# A minibinder for the strands and loops of a Hymenobacter sorting domain

The binder covered a patch of exposed strands and an adjoining loop on the T9SS type A sorting domain-containing protein from Hymenobacter elongatus. Valine and threonine side chains lay across this surface, along with polar residues, lysines and a loop arginine.

Target sequence, possibly a single domain of the protein: MTQPGSTVLATDASAKATQRVLTLYPNPARTVLSVSLTGVDKLATVKVTDVRGSVMSARYLGNGQVDVADLAPGIYVVSVTDAQRTYHQKFVKE

Starting design, a three-helix minibinder of 66 residues: SAAAERYRRDVLIFLFADLVEESGRVLSEGELEREFRRFFRETLGNELGEERLREYWRAFMEEIAQ

A model of the two together, with the target as the first chain:
């Protein structure tokens, strides 16, 4: 029985992200998370979710910053929308 | 609600892809589907029916084919 695709496509998944790079810092974060998307001065929509995809109440402060002080320690995902595309990146809250 | 579900799907697909990449493992498509299904059922439990899980798998496969 022949199976298509004997290779994990993890490297191909990262190739989709090459148009713009979403960078989060510091990582780990404690109180304020900086969010940078290459070539974009103003972010349209910034959301934070937990690992189950539930939207957190972390507040976007403007100017590329998110208040994460009230998040419990753990892994989170930032999603940033730029006109027509959404970018994702994870960070660790300490 | 449909938009919120798509958003959750897309976030979870991103997390799964990131986990596989971090593992460094080379998986066949069948192995990848098995791990994908395990991840989504462990994360969402019985909320996710078989039809919806197949839709999510298709979306993931479309994502990595680009």

All structures and outcomes here were computed rather than measured, and real binding may differ.

At the start, the binder's helix 1 lay across the strands, helix 2 reached target Arg52, and helix 3 touched target Leu9. Each round made a pair of substitutions in the best design so far, called the reference.

## Helix 1 and target Lys90

Round 1 introduced E21P and I64L, and the variant's predicted binding underperformed the starting design. Binder Ile64 had rested against target Leu9, whereas Leu64 only grazed target Thr11. Position 21 made no lasting contact, but its neighbours changed: Asp18 lost its packing against target Lys90, and Glu22 its salt bridge to that lysine. Proline may have distorted this stretch of helix.

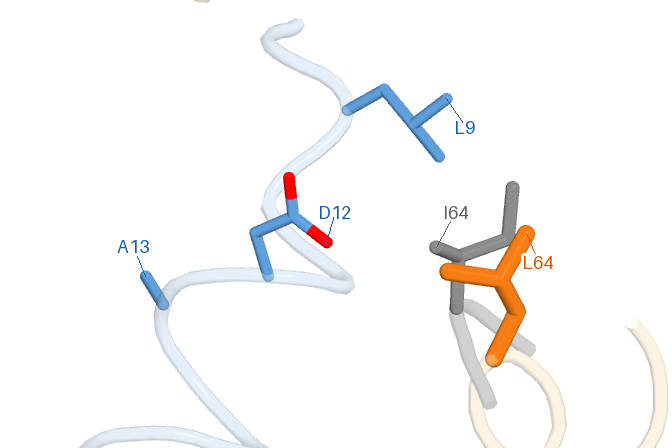
I64L near target Leu9, Asp12 and Ala13, with the old side chain in gray, the new one in orange and target residues in blue. Here and below, any dashes link polar atoms that lie close in one sampled model; a bond that most other predictions lack is treated as absent in the text.

With L12Q and E22Y in round 2, modelled engagement of the target waned sharply. Binder Gln12 kept the leucine's contact with target Arg52 and added a hydrogen bond to its backbone, but uncharged Tyr22 gave up the salt bridge to target Lys90. The binder moved, bringing its Val11 onto target Thr49 and Gly53 while its Tyr7, Asp18 and Thr43 each lost packing.

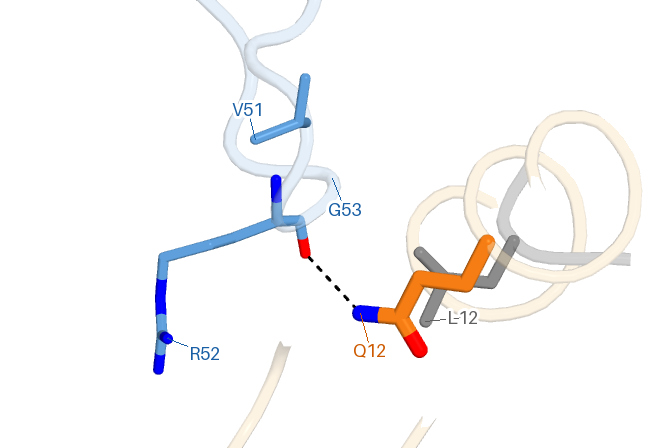
L12Q beside target Val51, Arg52 and Gly53.

In round 3, Y7V and D18E strengthened predicted binding, and the variant became the reference. Binder Tyr7 had covered target Lys47, Thr49, Val55 and Ser79, with a hydrogen bond to the serine. Val7 only skimmed this area, but binder Val11 gained packing against target Thr49 and Gly53. Glu18 kept the salt bridge to target Lys90 without the aspartate's packing. Removing the bulky ring may have let the helix settle closer, although neither substitution was tested alone.

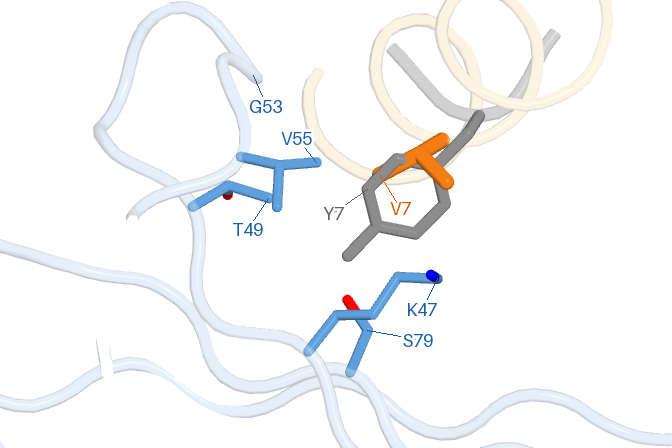
Y7V among target Lys47, Thr49, Gly53, Val55 and Ser79.

Round 4 combined E18D with E33Y, and computed binding paralleled the reference, which was retained. Although the binder shifted, Asp18 paired with target Lys90 as Glu18 had, suggesting that either acid could reach. Position 33 had no stable contact before or after.

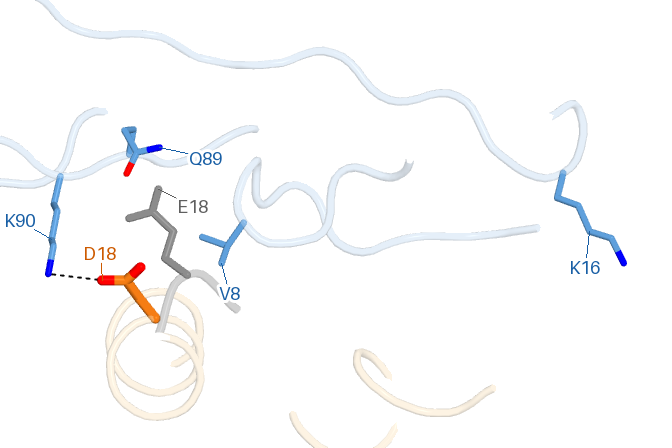
E18D with target Val8, Lys16, Gln89 and Lys90.

## In and around the target's Arg52 loop

Under S28Q and L44E in round 5, predicted engagement waned. Binder position 28 stayed clear of the target. Leu44 had brushed target Arg52, but Glu44 formed no salt bridge there despite its complementary charge. Instead the binder moved, and its Glu47 lost the bridge it had made to that arginine in the reference.

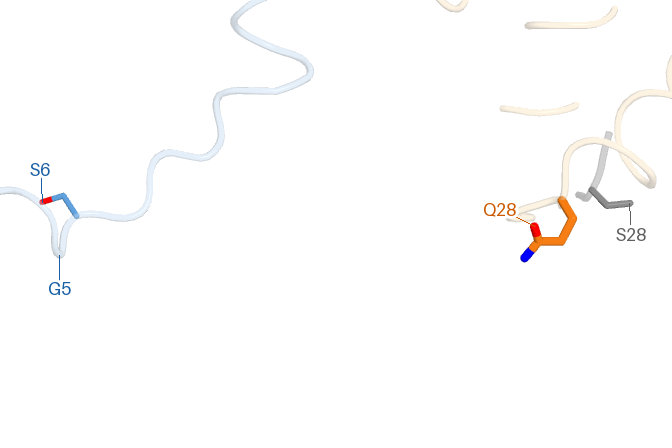
S28Q near target Gly5 and Ser6.

In round 6, V11K and E21L greatly weakened predicted binding. The variant could not be placed reliably, so its contacts were unknown. Binder Glu21 had lain outside the interface, while Val11 had nestled against target Thr49, Gly53 and Val77. A long, charged lysine probably fitted poorly in that close, largely nonpolar site.

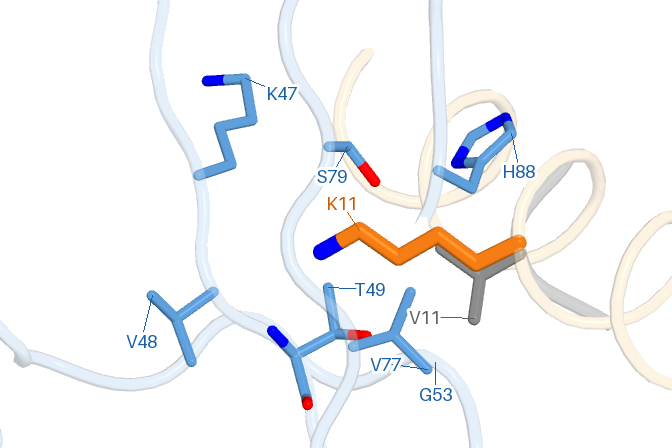
V11K, laid onto the earlier design's pose, with target residues including Thr49, Gly53 and Val77.

Round 7 paired T43Q with L44E, and modelled binding fell far short of the reference. Binder Thr43 had packed against target Arg52 and hydrogen-bonded to it through backbone; Gln43 kept only a glancing contact. Glu44 again found no partner, the binder shifted, and its Glu47 bridge disappeared. The larger drop than in round 5 suggested that the compact threonine helped seat the arginine.

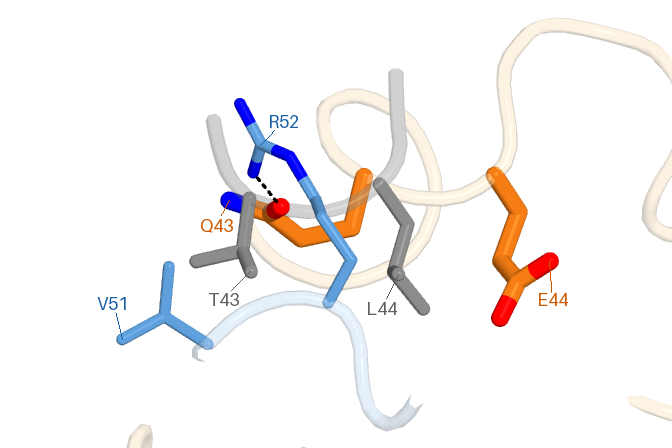
T43Q and L44E beside target Val51 and Arg52.

With L15F and L44F in round 8, expected engagement declined steeply. Binder Phe15 kept the leucine's contacts with target Val51 and Val77 and added Ile75 and Lys90, while Phe44 lay more fully against target Arg52. However, the binder moved, separating its Arg8 from target Gly53 and its Leu12 from target Arg52. The larger rings seemed to gain local contact at the expense of the overall fit.

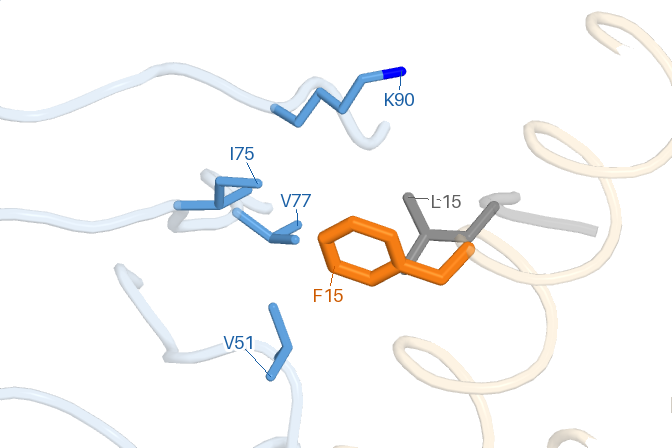
L15F among target Val51, Ile75, Val77 and Lys90.

L27F and L44Y, in round 9, weakened computed binding. Binder position 27 did not engage the target with either side chain, and Tyr44 lost the leucine's light touch on target Arg52. Once more the binder was displaced, breaking the salt bridge from its Glu47.

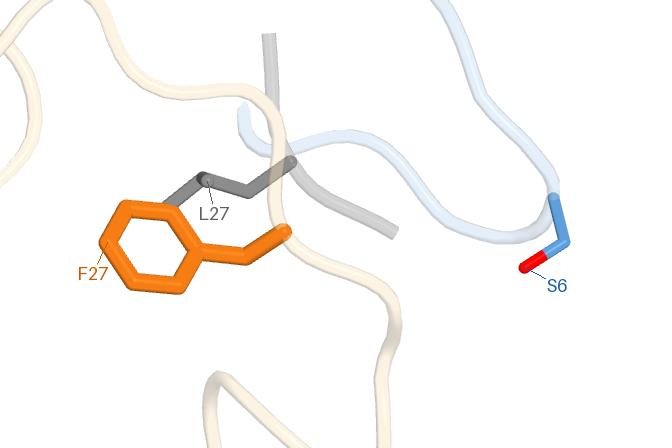
L27F near target Ser6.

Round 10 brought L32H and E63Y, and predicted binding underperformed the reference. The binder shifted, but neither position held a target contact before or after, so the contacts left the result unexplained.

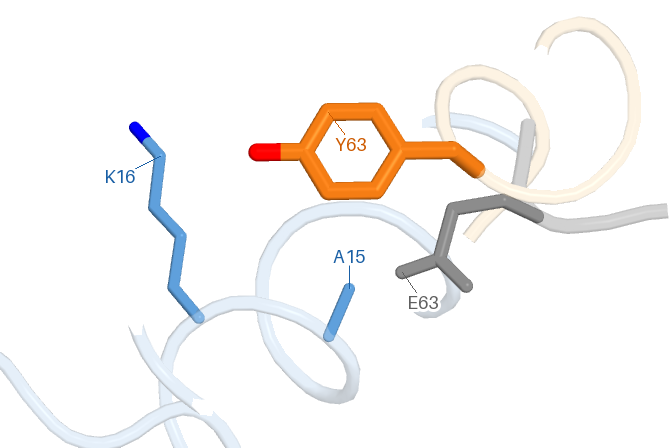
E63Y near target Ala15 and Lys16.

After R8Y and T43W in round 11, modelled engagement dropped severely, and no dependable bound arrangement emerged. Binder Arg8 had lain against target Gly53, and Thr43 against target Arg52. Large rings at these positions may have crowded the loop, though their effects could not be separated.

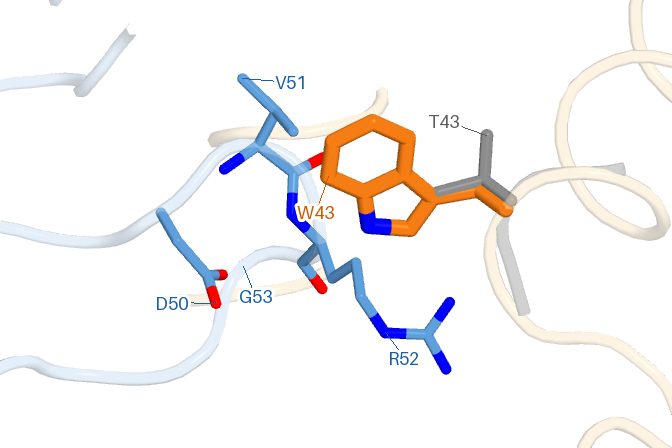
T43W, laid onto the earlier design's pose, beside target Asp50, Val51, Arg52 and Gly53.

In round 12, R8E and L44Y weakened predicted binding considerably. Binder Glu8 still met target Gly53, and Tyr44 brushed target Arg52 as leucine had, but the binder moved and its Glu47 bridge was lost. The decline exceeded that of round 9, which shared L44Y, hinting at an added cost from reversing the charge at position 8.

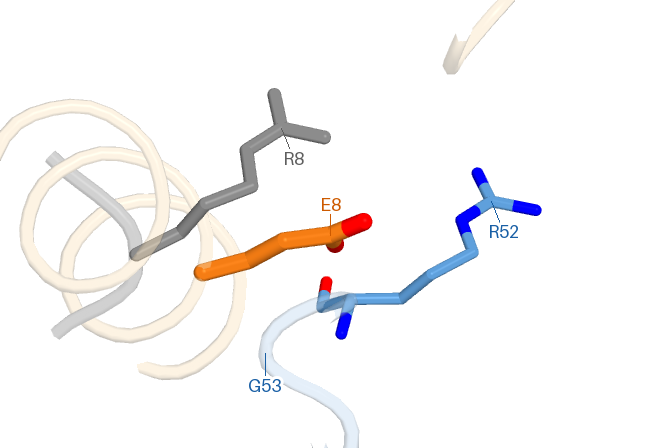
R8E beside target Arg52 and Gly53.

## The strand face, the loop and the helices behind them

Round 13 introduced I13V and M61K, and computed binding matched the reference, which stayed in place. The binder's placement changed, but neither position made a persistent target contact in either design.

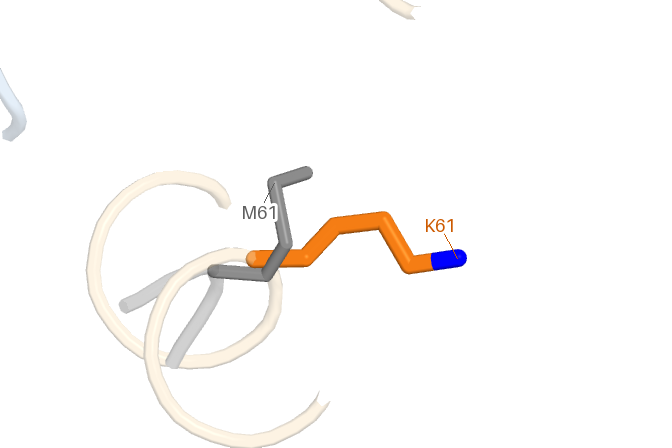
M61K, with the old binder laid onto the new pose and no target residue near enough to draw.

With F14L and V26L in round 14, predicted engagement waned sharply, and the binder's placement became uncertain. Its Phe14 had spanned target Val77, His88 and Gln89, whereas its Val26 had made no regular contact. Leucine probably could not replace the broad, flat ring across the strands.

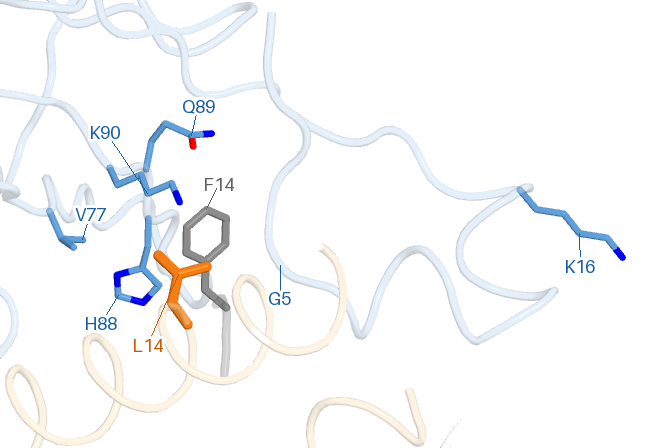
F14L with target residues including Val77, His88 and Gln89.

In round 15, E18D and F40L strengthened modelled binding, and both were carried into the new reference. Binder Asp18 preserved the salt bridge to target Lys90, and position 40 had no steady contact as either residue. Because E18D had been part of a neutral pair in round 4, F40L was the likelier contributor, perhaps through packing within the binder. The contacts at these positions did not explain the gain.

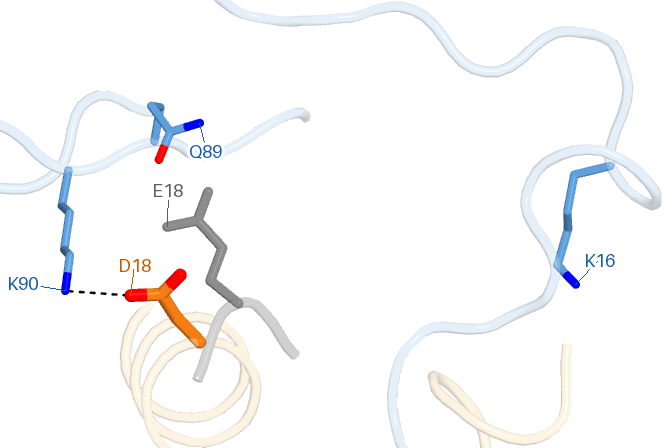
E18D with target Lys16, Gln89 and Lys90.

Round 16 combined R25E with L44Y, and expected binding underperformed the new reference. Binder Leu44 by now packed against target Arg52; Tyr44 did so too and added a hydrogen bond to its backbone. Position 25 remained off the interface. The contacts offered no clear cause for the decline.

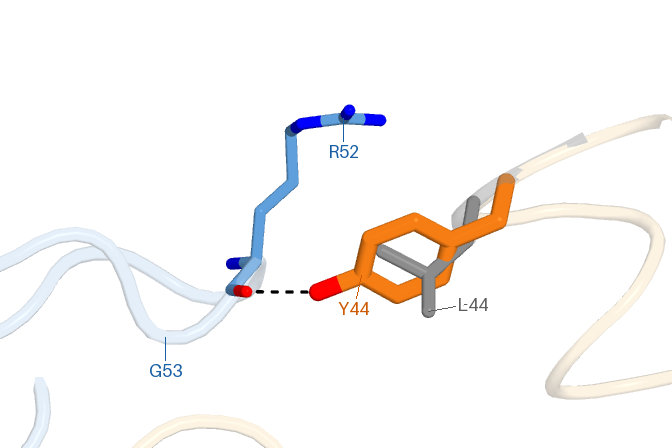
L44Y beside target Arg52 and Gly53.

Under V11L and F14M in round 17, computed engagement fell steeply, leaving no trustworthy model of the complex. Binder Val11 and Phe14 had both rested on target Val77. Their replacements were also hydrophobic, which suggested that this surface required particular shapes as well as nonpolar character.

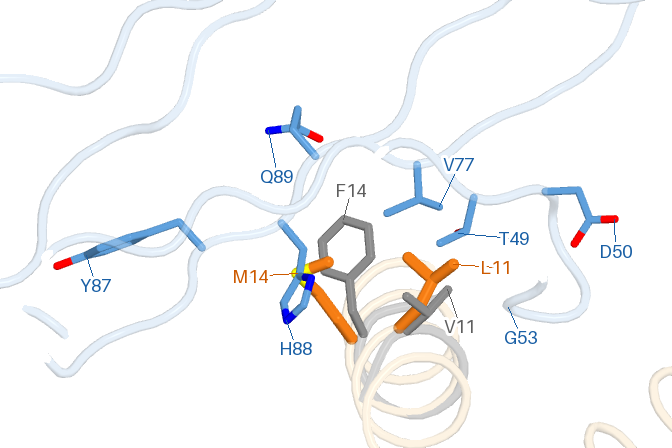
V11L and F14M, laid onto the earlier design's pose, with target residues including Thr49, Gly53, Val77, His88 and Gln89.

F14Y and V20Y, in round 18, left predicted binding essentially unchanged and were not adopted. Binder Tyr14 kept the ring's contacts with target Val77, His88 and Gln89, adding hydrogen bonds to Gln89 and the Lys90 backbone. Position 20 stayed out of contact, while binder Ala17 reached target Leu9. The new hydrogen bonds may only have repaid the cost of taking a hydroxyl out of water.

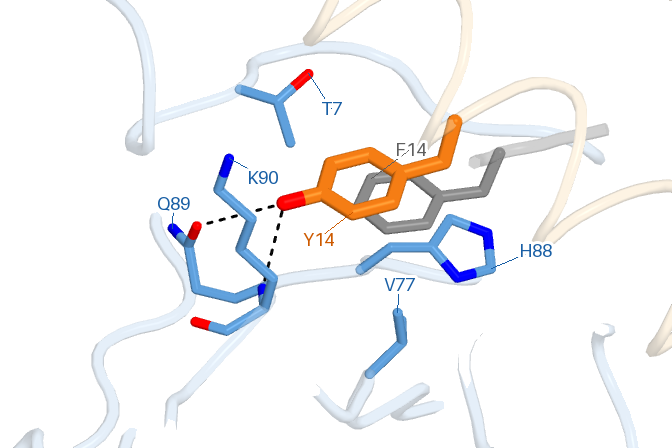
F14Y with target Thr7, Val77, His88, Gln89 and Lys90.

Round 19 paired D18Y with E22Q, and modelled binding lagged far behind the reference. Both binder acids had formed salt bridges with target Lys90. Tyr18 merely leaned on the lysine and Gln22 made no lasting contact, so the loss of charge pairing was the likely cause.

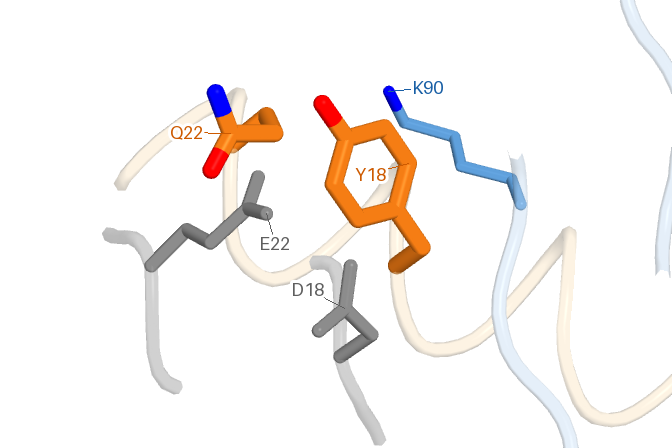
D18Y and E22Q beside target Lys90.

## The interface as a whole

The best design came from round 15 and was predicted to bind far better than the start. It differed only by Y7V and F40L, since position 18 had returned to aspartate.

Final sequence: SAAAERVRRDVLIFLFADLVEESGRVLSEGELEREFRRFLRETLGNELGEERLREYWRAFMEEIAQ

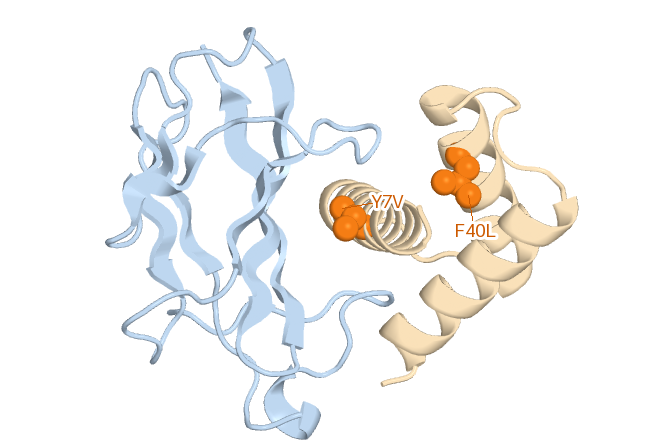
The final complex, with the target in pale blue, the binder in pale orange and side chains that differ from the start as orange spheres.

The predictions favored a closely fitted hydrophobic centre over target Val77, made of a small branched valine at binder position 11, phenylalanine or tyrosine at 14, and leucine at 15. Target Lys90 was best met by acids, with aspartate or glutamate at 18 and glutamate at 22. At the loop, the preferred arrangement set binder Arg8 against target Gly53 and surrounded target Arg52 with binder Leu12, Thr43, Leu44 and the salt-bridging Glu47. Smaller side chains at 7 and 40 accompanied the gains, although neither was tested alone.

The same paired substitutions argued against charge or extra length at binder position 11, losing the ring at 14, neutralizing the acids, proline in helix 1, larger residues at 15 or 43, and glutamate or aromatics at 44. Added contacts were a poor guide to predicted binding, especially when they displaced the binder or came at the price of a salt bridge.